# Fitting a nanobody to a bacterial Fe(2+)-trafficking protein

The site on this bacterial Fe(2+)-trafficking protein posed a problem of mixed chemistry: its helices and loops presented charged side chains alongside aliphatic and aromatic ones. A binder had to cover nonpolar surface without stripping water from charges and leaving them unpaired.

Target sequence: MEKTPQSVPQLCPRCSTRPAGLSRPPFRGALGEEIQRRVCPPCWDEWKRAEVMVINELKLNFMEPTSQEILTAHMREFLGFDQPAAPGVR

Starting nanobody (VHH) sequence: QVQLQESGGGLVQAGGSLRLSCAASGSSVSILYTGWYRQAPGKQRELLASIDGDGTTVYADSVKDRFTISRDNAKNTVYLQINSLKPEDTAVYYCNSRPDSYYTPAAAYWGQGTQVTVSS

The predicted pose of the binder on its target:
């Protein structure tokens, strides 16, 4: 007889080798909870260092809502969150 | 309502150092994301360093070996130590704090800035 595990850690989509999971969400809200579940701590630390560079290179102004959207899109790409499905998927 | 007041700027010769202070009221810096920015005339604002609620610090590459961000929770103040100053560091320096990170729609609080002028 066999039980299906209730929760099995996924691998971090950026490194593809380490178990996903931060000890707590980095910020409140659905995106923070998604990051907590999906990203390993070393890859999140890498993003935090890259984040400063992205803000400055793209000259983001957080008085403007589009700057938050742009930063979020870069974070998701960096972490591999929105990778397309395998080729040939309909 | 969070209010921020920067201080510690001034005129300094190249190679010198300053410690900038960002004193907060209305909320604890221990739960805020706080960053130091600068803006030189005719240039866009540049993020230099930040410290989050857990105390994690990050730096822009241009300054990471010369600048240090820190926090004193008892004084409700975030500091930026700026060493080995160069004339190109001349700018108005601002602190900015947010209740959450850059990824949430939350009000950001800005100070009025403190001028740093580095003479050659």
């Amino acid at each position: 007889m066999e039980k299906t595990p209730q929760s099995v850690p996924q691998l971090c989509p950026r490194c593809s080798t380490r178990p996903a999971g931060l000890s707590r969400p980095p910020f409140r809200g659905a995106l923070g909870e998604e990051i907590q579940r999906r990203v390993c701590p070393p890859c999140w630390d890498e993003w935090k260092r890259a984040e400063v560079m992205v803000i400055n290179e793209l000259k983001l102004n957080f008085m403007e809502p589009t700057s938050q959207e742009i930063l979020t899109a870069h974070m998701r790409e960096f972490l591999g969150f929105d990778q397309p499905a395998a080729p040939g998927v309909r | 309502q969070v209010q921020l007041q920067e201080s510690g700027g001034g005129l300094v010769q190249a190679g010198g150092s300053l410690r900038l202070s960002c004193a907060a009221s209305g909320s604890s810096v221990s739960i805020l994301y706080t960053g130091w920015y600068r803006q030189a005339p005719g240039k866009q604002r540049e993020l230099l360093a930040s410290i989050d609620g857990d105390g994690t610090t990050v730096y822009a590459d241009s300054v990471k070996d010369r600048f240090t961000i820190s926090r004193d929770n008892a004084k409700n103040t975030v500091y930026l130590q700026i060493n080995s100053l160069k004339p190109e560091d001349t700018a108005v320096y601002y602190c900015n704090s947010r209740p959450d990170s850059y990824y949430t729609p939350a009000a950001a609080y800005w100070g009025q800035g403190t001028q740093v002028t580095v003479s050659s």

All structures, and every gain or loss of binding, were computed rather than measured. Residues were numbered sequentially along each chain, not by an antibody scheme.

At the start, the binder's CDR3 loop placed Tyr102 and Tyr103 on a largely nonpolar patch around target Leu71. In CDR2, Val58 lay against a target helix and Asp54 paired with target Arg24. Each mutant was made from the best design so far and compared with it, and only improvements were carried forward.

## p.Ser101Trp

Binder Ser101, in CDR3, rested against target Phe27. Its replacement by tryptophan was predicted to weaken binding. The indole lay on target Arg28 instead, and binder Tyr102 lost its packing on target Glu51, Ile55 and Phe62. The bulky ring probably rearranged the loop without making up for those losses.

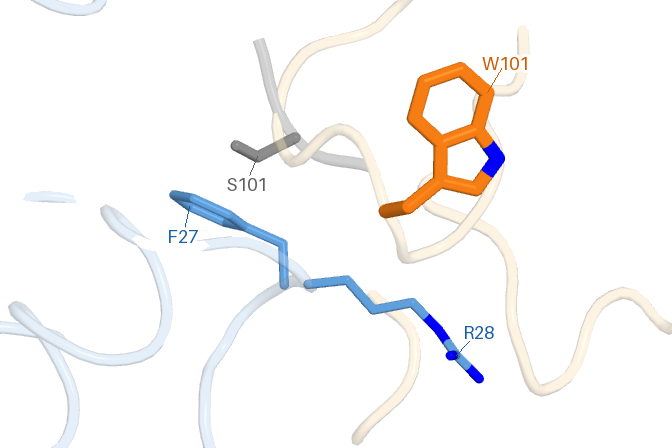
The p.Ser101Trp mutation near target Phe27 and Arg28, with the old side chain gray, the new one orange and target residues blue. Dashes in these pictures mark polar contacts in a single prediction; the discussion ignores those that don't recur across predictions.

## p.Thr56Tyr, p.Ser101Asp and p.Pro105Phe

This mutant changed binder Thr56, which grazed target Lys48; Ser101, which lay on target Phe27; and Pro105, which just reached target Gln68. It outperformed the starting design in silico and became the best design so far.

Tyr56 packed against target Asp45 and Lys48 and hydrogen-bonded to Arg49. Asp101 held target Arg28 through a salt bridge, packing and a hydrogen bond between backbones. Phe105 covered target Glu51, Phe62 and Leu71, with a backbone hydrogen bond to Gln68, while binder Tyr102 withdrew from target Glu51, Ile55 and Phe62. Charge pairing and added aromatic surface plausibly both helped, but no single mutation could be credited.

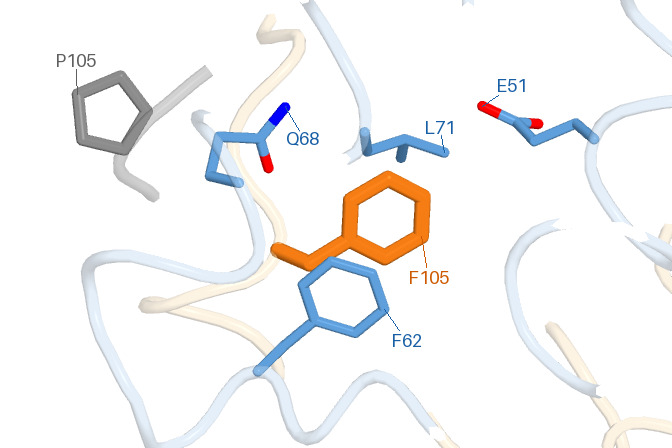
The p.Pro105Phe mutation among target Glu51, Phe62, Gln68 and Leu71.

## p.Tyr103Ala

Binder Tyr103 nestled among target Phe27, Glu51, Leu71 and Met75, hydrogen-bonded to Trp47 and Glu51, and made a backbone hydrogen bond to Gln68. Cutting it back to alanine was predicted to be severely damaging. Ala103 kept no stable contact, the nanobody shifted, and binder Phe105 came off target Leu71. The tyrosine appeared to anchor the surrounding loop.

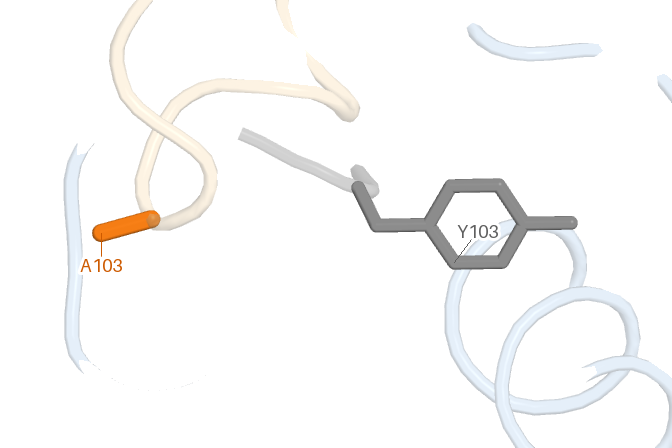
The p.Tyr103Ala mutation, with the earlier binder superimposed on the new pose.

## p.Tyr103Phe

Phenylalanine kept the ring of binder Tyr103 but removed the hydroxyl, its means of bonding to target Trp47 and Glu51. Predicted binding was weaker. Phe103 retained the backbone bond to target Gln68, but its ring moved onto Gln68 and Thr72, and binder Phe105 lost its own backbone bond. The hydroxyl probably held the ring in place by satisfying polar groups within the nonpolar patch.

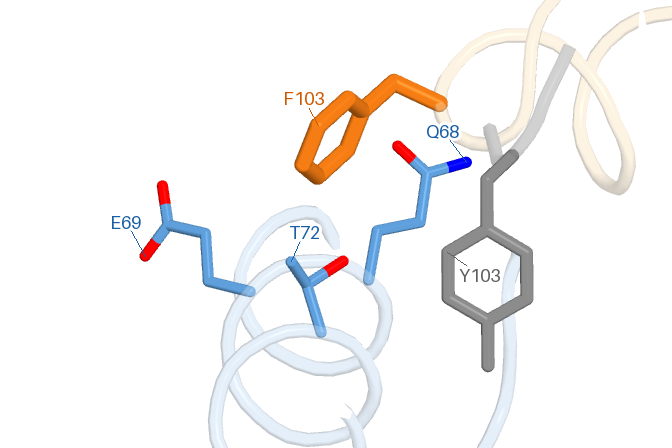
The p.Tyr103Phe mutation beside target Gln68, Glu69 and Thr72.

## p.Asp54Val, p.Val58Ile and p.Asp101Thr

Binder Asp54 and Asp101 formed salt bridges with target Arg24 and Arg28, respectively, while binder Val58 sat on target Lys48, Arg49 and Val52. Changing all three was predicted to weaken binding greatly. The complex could not be modelled reliably, so new contacts were unknown. Removing the acids that faced the arginines was a plausible cause, although the larger isoleucine may have contributed.

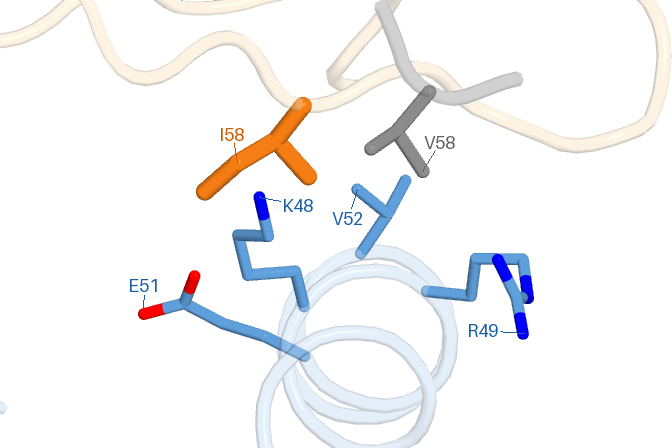
The p.Val58Ile mutation with target Lys48, Arg49, Glu51 and Val52.

## p.Asp52Ile

In the best design so far, binder Asp52 formed a salt bridge with target Lys48. With isoleucine there, predicted binding was much weaker. Ile52 still touched the lysine but could not balance its charge. Binder Tyr56 also lost its packing on target Asp45, and binder Val58 on target Lys48, suggesting that the ion pair helped seat CDR2 on the helix.

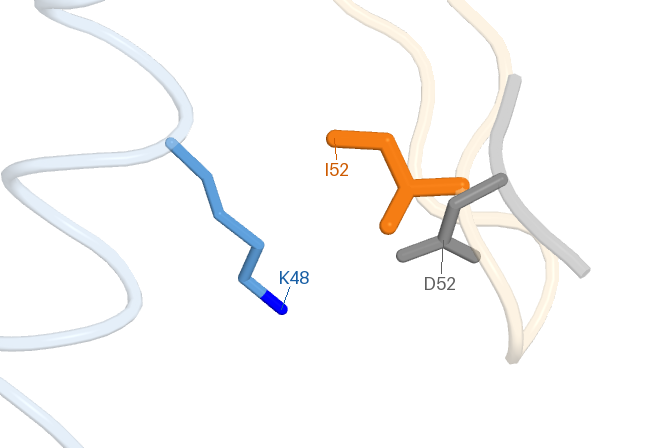
The p.Asp52Ile mutation next to target Lys48.

## p.Tyr33Asp, p.Asp100Ala and p.Tyr103Ile

Binder Tyr33, in CDR1, only brushed target Glu51, and binder Asp100 skimmed target Pro26 and Phe27. Both were mutated together with the closely packed Tyr103, and the mutant underperformed badly in silico. No dependable binding arrangement emerged. Losing the ring and hydroxyl of Tyr103 could have been enough, so little was learned about the other positions.

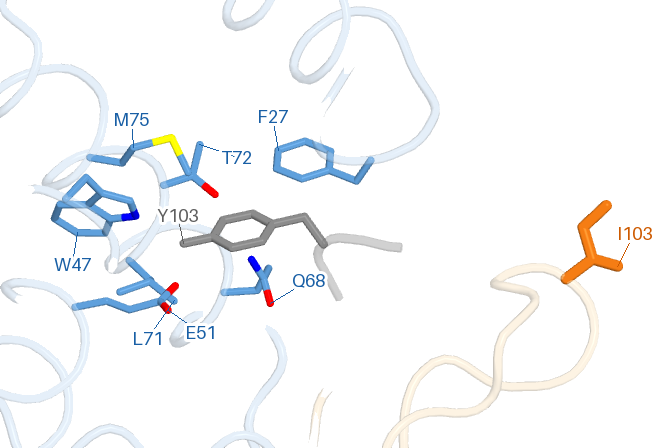
The p.Tyr103Ile mutation overlaid on the earlier pose, among target residues including Phe27, Trp47, Glu51 and Leu71.

## p.Tyr33Gln, p.Tyr103Arg and p.Thr104Ile

Here binder Tyr103, a hydrogen-bond partner of target Glu51, became a positively charged arginine. Binder Tyr33 and Thr104, in light contact with target Glu51 and Gln68 respectively, changed with it. The combination was predicted to be highly damaging.

The nanobody moved, neither Arg103 nor Ile104 held a lasting contact, and Gln33 stayed marginal. Binder Phe105 lost its backbone bond to target Gln68. A flexible cation was apparently no substitute for tyrosine, even with a glutamate nearby.

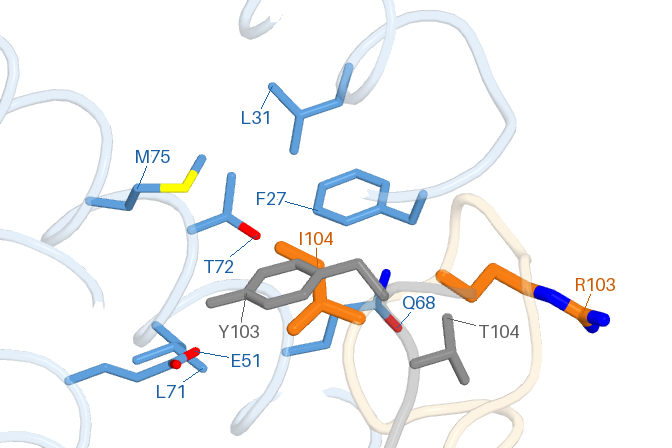
The p.Tyr103Arg and p.Thr104Ile mutations with target residues including Phe27, Glu51, Gln68 and Leu71.

## p.Tyr56Thr, p.Val58Asn and p.Asp101Ser

Binder Tyr56, on target Asp45, Lys48 and Arg49, and binder Asp101, paired with target Arg28, reverted to their starting identities, while the helix-facing Val58 became asparagine. Predicted binding was far weaker. Thr56 and Ser101 made only glancing contacts, and Asn58 reached target Lys48 and Arg49 but no longer Val52. Losses in both loops probably added up.

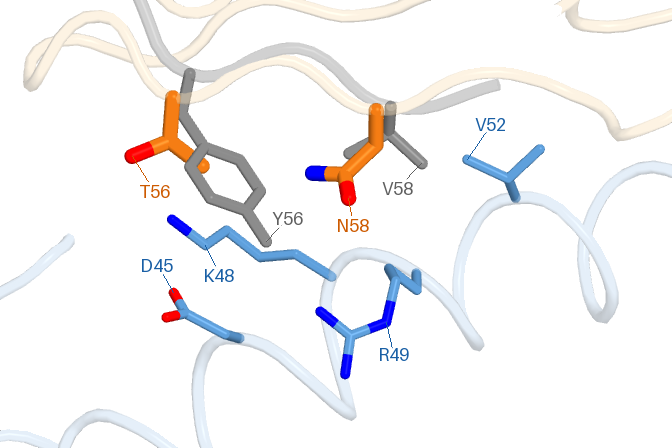
The p.Val58Asn and p.Tyr56Thr mutations beside target Asp45, Lys48, Arg49 and Val52.

## p.Val58Glu, p.Thr104His and p.Phe105Met

Binder Val58 lay on target Lys48, Arg49 and Val52, binder Thr104 grazed target Gln68, and binder Phe105 covered target Glu51, Phe62 and Leu71. Mutating them together was predicted to weaken binding sharply, and the nanobody could not be placed with confidence. Glutamate might seem suited to lysine and arginine neighbours, but burying it against target Val52 could have been costly, as could losing the ring of binder Phe105.

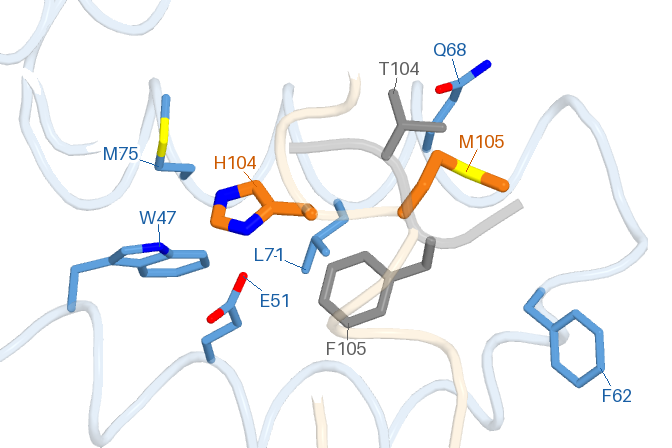
The p.Phe105Met and p.Thr104His mutations with target residues including Glu51, Phe62, Gln68 and Leu71.

## p.Tyr103His

Histidine offered a smaller polar ring where binder Tyr103 bonded to target Trp47 and Glu51. This mutant underperformed by a wide margin in silico. His103 found no stable partner. Binder Arg98 gained a salt bridge to target Glu51, and binder Phe105 touched target Ser67, but these did not compensate. The position seemed to need tyrosine's particular combination of reach, ring surface and hydroxyl.

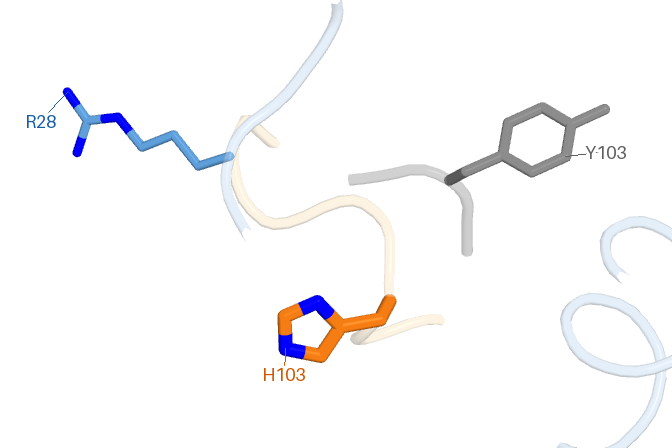
The p.Tyr103His mutation with target Arg28.

## p.Asp100Ile, p.Thr104Asp and p.Phe105Lys

Binder Asp100 and Thr104 lay at the fringe, the former by target Pro26 and Phe27 and the latter by Gln68, whereas binder Phe105 pressed on target Glu51, Phe62 and Leu71. Their joint replacement was predicted to be damaging.

Ile100 and Asp104 remained peripheral, Lys105 made no persistent contact, and binder Tyr103 lost its bond to target Trp47. Binder Tyr33 and Arg98 gained polar contacts with target Glu51, and Arg98 also bonded to target Gln68. Trading a packed aromatic ring for a charge was the likeliest cost.

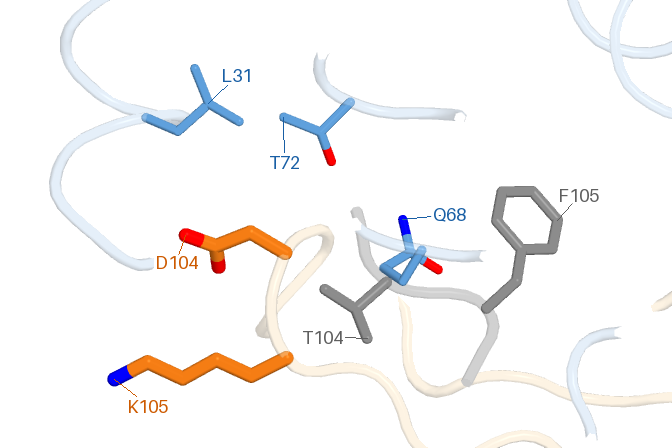
The p.Phe105Lys and p.Thr104Asp mutations near target Leu31, Gln68 and Thr72.

## p.Asp54Gln, p.Tyr56His and p.Asp101Asn

Neutral amides replaced the binder acids paired with target Arg24 and Arg28, and histidine replaced the tyrosine on target Asp45, Lys48 and Arg49. Predicted binding was weaker. Gln54 and His56 scarcely reached the target. Asn101 preserved the packing and backbone bond with target Arg28, but not the salt bridge. The result was consistent with a role for charge, although the smaller ring at position 56 confounded that reading.

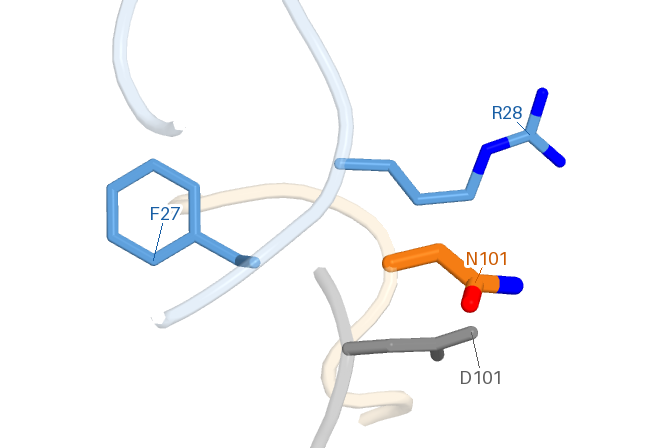
The p.Asp101Asn mutation beside target Phe27 and Arg28.

## p.Tyr56Thr, p.Val58Asn and p.Phe105Leu

This mutant altered binder Tyr56 and Val58, both on the target helix carrying Lys48 and Arg49, and binder Phe105, on the patch around target Phe62. It was predicted to weaken binding drastically and gave no trustworthy model of the complex. Reduced nonpolar packing in two regions at once was a reasonable explanation, but the effect of leucine alone remained unknown.

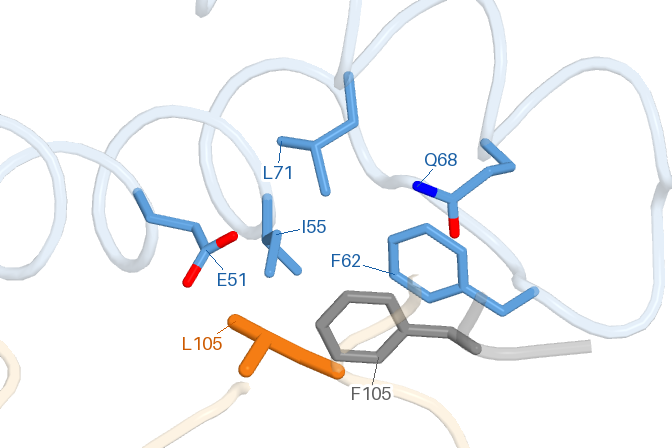
The p.Phe105Leu mutation overlaid on the earlier pose, with target Glu51, Ile55, Phe62, Gln68 and Leu71.

## p.Val58Asn

Binder Val58, against target Lys48, Arg49 and Val52, was now changed alone to a polar residue of similar size. Predicted binding was far weaker, and the nanobody's placement was uncertain. Lysine and arginine have long hydrocarbon stems, which together with the target's valine probably formed a nonpolar seat. This mutation could by itself have accounted for the earlier losses in mutants containing it.

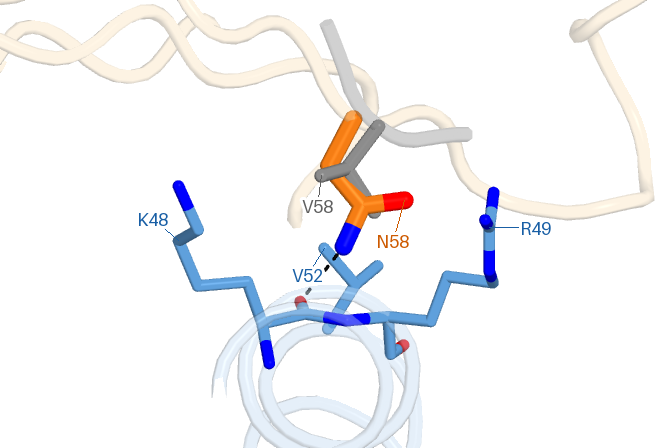
The p.Val58Asn mutation with target Lys48, Arg49 and Val52.

## p.Thr104Asp

Binder Thr104 made only a passing contact with target Gln68. Aspartate here, with no accompanying mutation, was predicted to strengthen binding, and the mutant became the best design so far. Asp104 touched the same glutamine just as lightly, so the contacts did not explain the gain. Its earlier appearance alongside p.Asp100Ile and p.Phe105Lys showed how a combination can conceal a useful mutation.

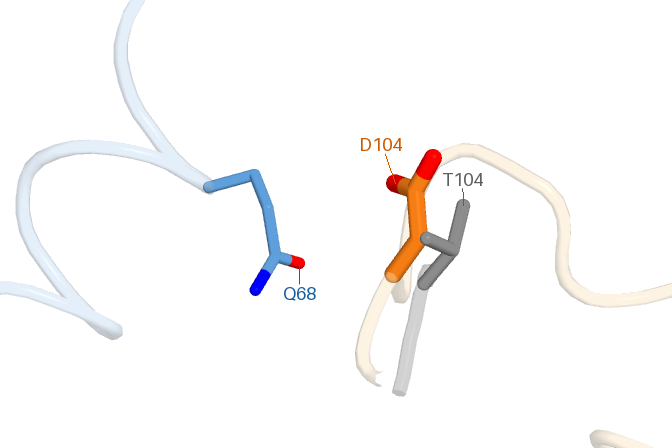
The p.Thr104Asp mutation near target Gln68.

## p.Val58Asn in the Asp104 background

With Asp104 retained, binder Val58 still rested on target Lys48, Arg49 and Val52. Asparagine was again predicted to be severely damaging. This time Asn58 hydrogen-bonded to the backbone of target Lys48 and lay against Arg49, but no longer packed against Lys48 or Val52. The new bond apparently could not repay the lost nonpolar contact and the cost of desolvating an amide.

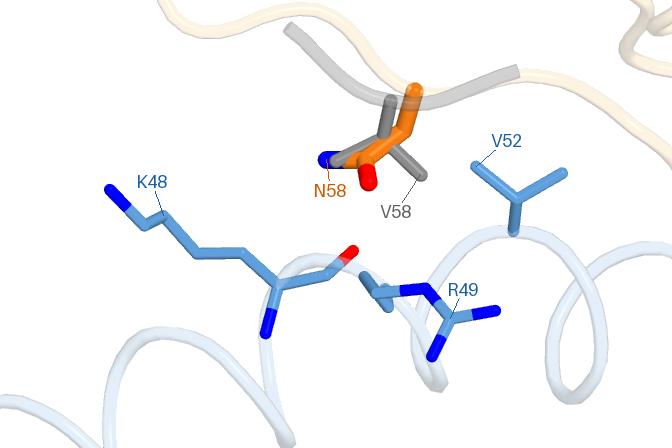
The p.Val58Asn mutation beside target Lys48, Arg49 and Val52.

## p.Ala108Ser

Binder Ala108, in CDR3, had no sustained contact with the target. Serine was predicted to be advantageous and was kept. Ser108 likewise stayed clear of the target, but binder Tyr33 gained a hydrogen bond to target Glu51. An indirect effect on loop shape was possible, though the contacts did not establish one.

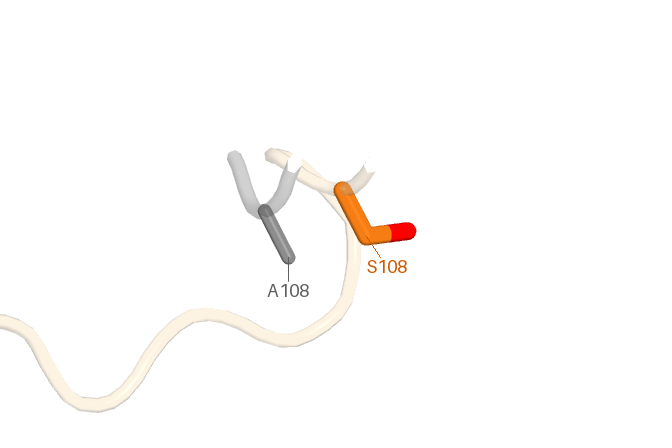
Close-up of the p.Ala108Ser mutation.

## The resulting design and what the predictions favored

The best design overall carried p.Thr56Tyr, p.Ser101Asp, p.Thr104Asp, p.Pro105Phe and p.Ala108Ser. It far outperformed the starting nanobody in silico, and its interface was modelled with confidence.

Final sequence: QVQLQESGGGLVQAGGSLRLSCAASGSSVSILYTGWYRQAPGKQRELLASIDGDGYTVYADSVKDRFTISRDNAKNTVYLQINSLKPEDTAVYYCNSRPDDYYDFAASYWGQGTQVTVSS

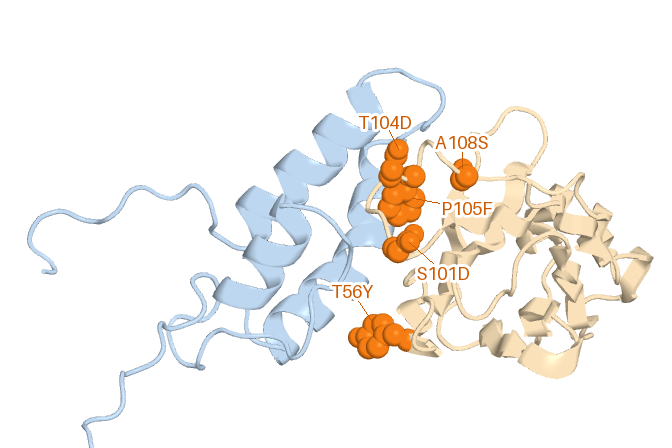
The whole final complex, with the target pale blue, the binder pale orange and side chains that differ from the start as orange spheres.

In CDR3, the predictions most clearly favored tyrosine at binder position 103, with its ring among target Phe27, Leu71 and Met75 and its hydroxyl bonded to target Trp47 and Glu51. Binder Phe105 extended the packing over target Ile55 and Phe62, although it was never tested alone. Along the target helix, the predictions favored a compact nonpolar valine at binder position 58 and, on evidence from combinations only, tyrosine at 56. Framework Leu47 of the binder added packing on target Val52 and Ile55.

The favored design also met the target's basic residues with acids: binder Asp52, Asp54 and Asp101 faced target Lys48, Arg24 and Arg28, respectively, with the first pairing the most directly supported. Binder Asp104 and Ser108 were preferred for less evident reasons. The changes to avoid, according to the predictions, were replacing Tyr103 even with a close relative, making position 58 polar, removing the paired acids and, more tentatively, giving up the aromatic rings at 56 and 105.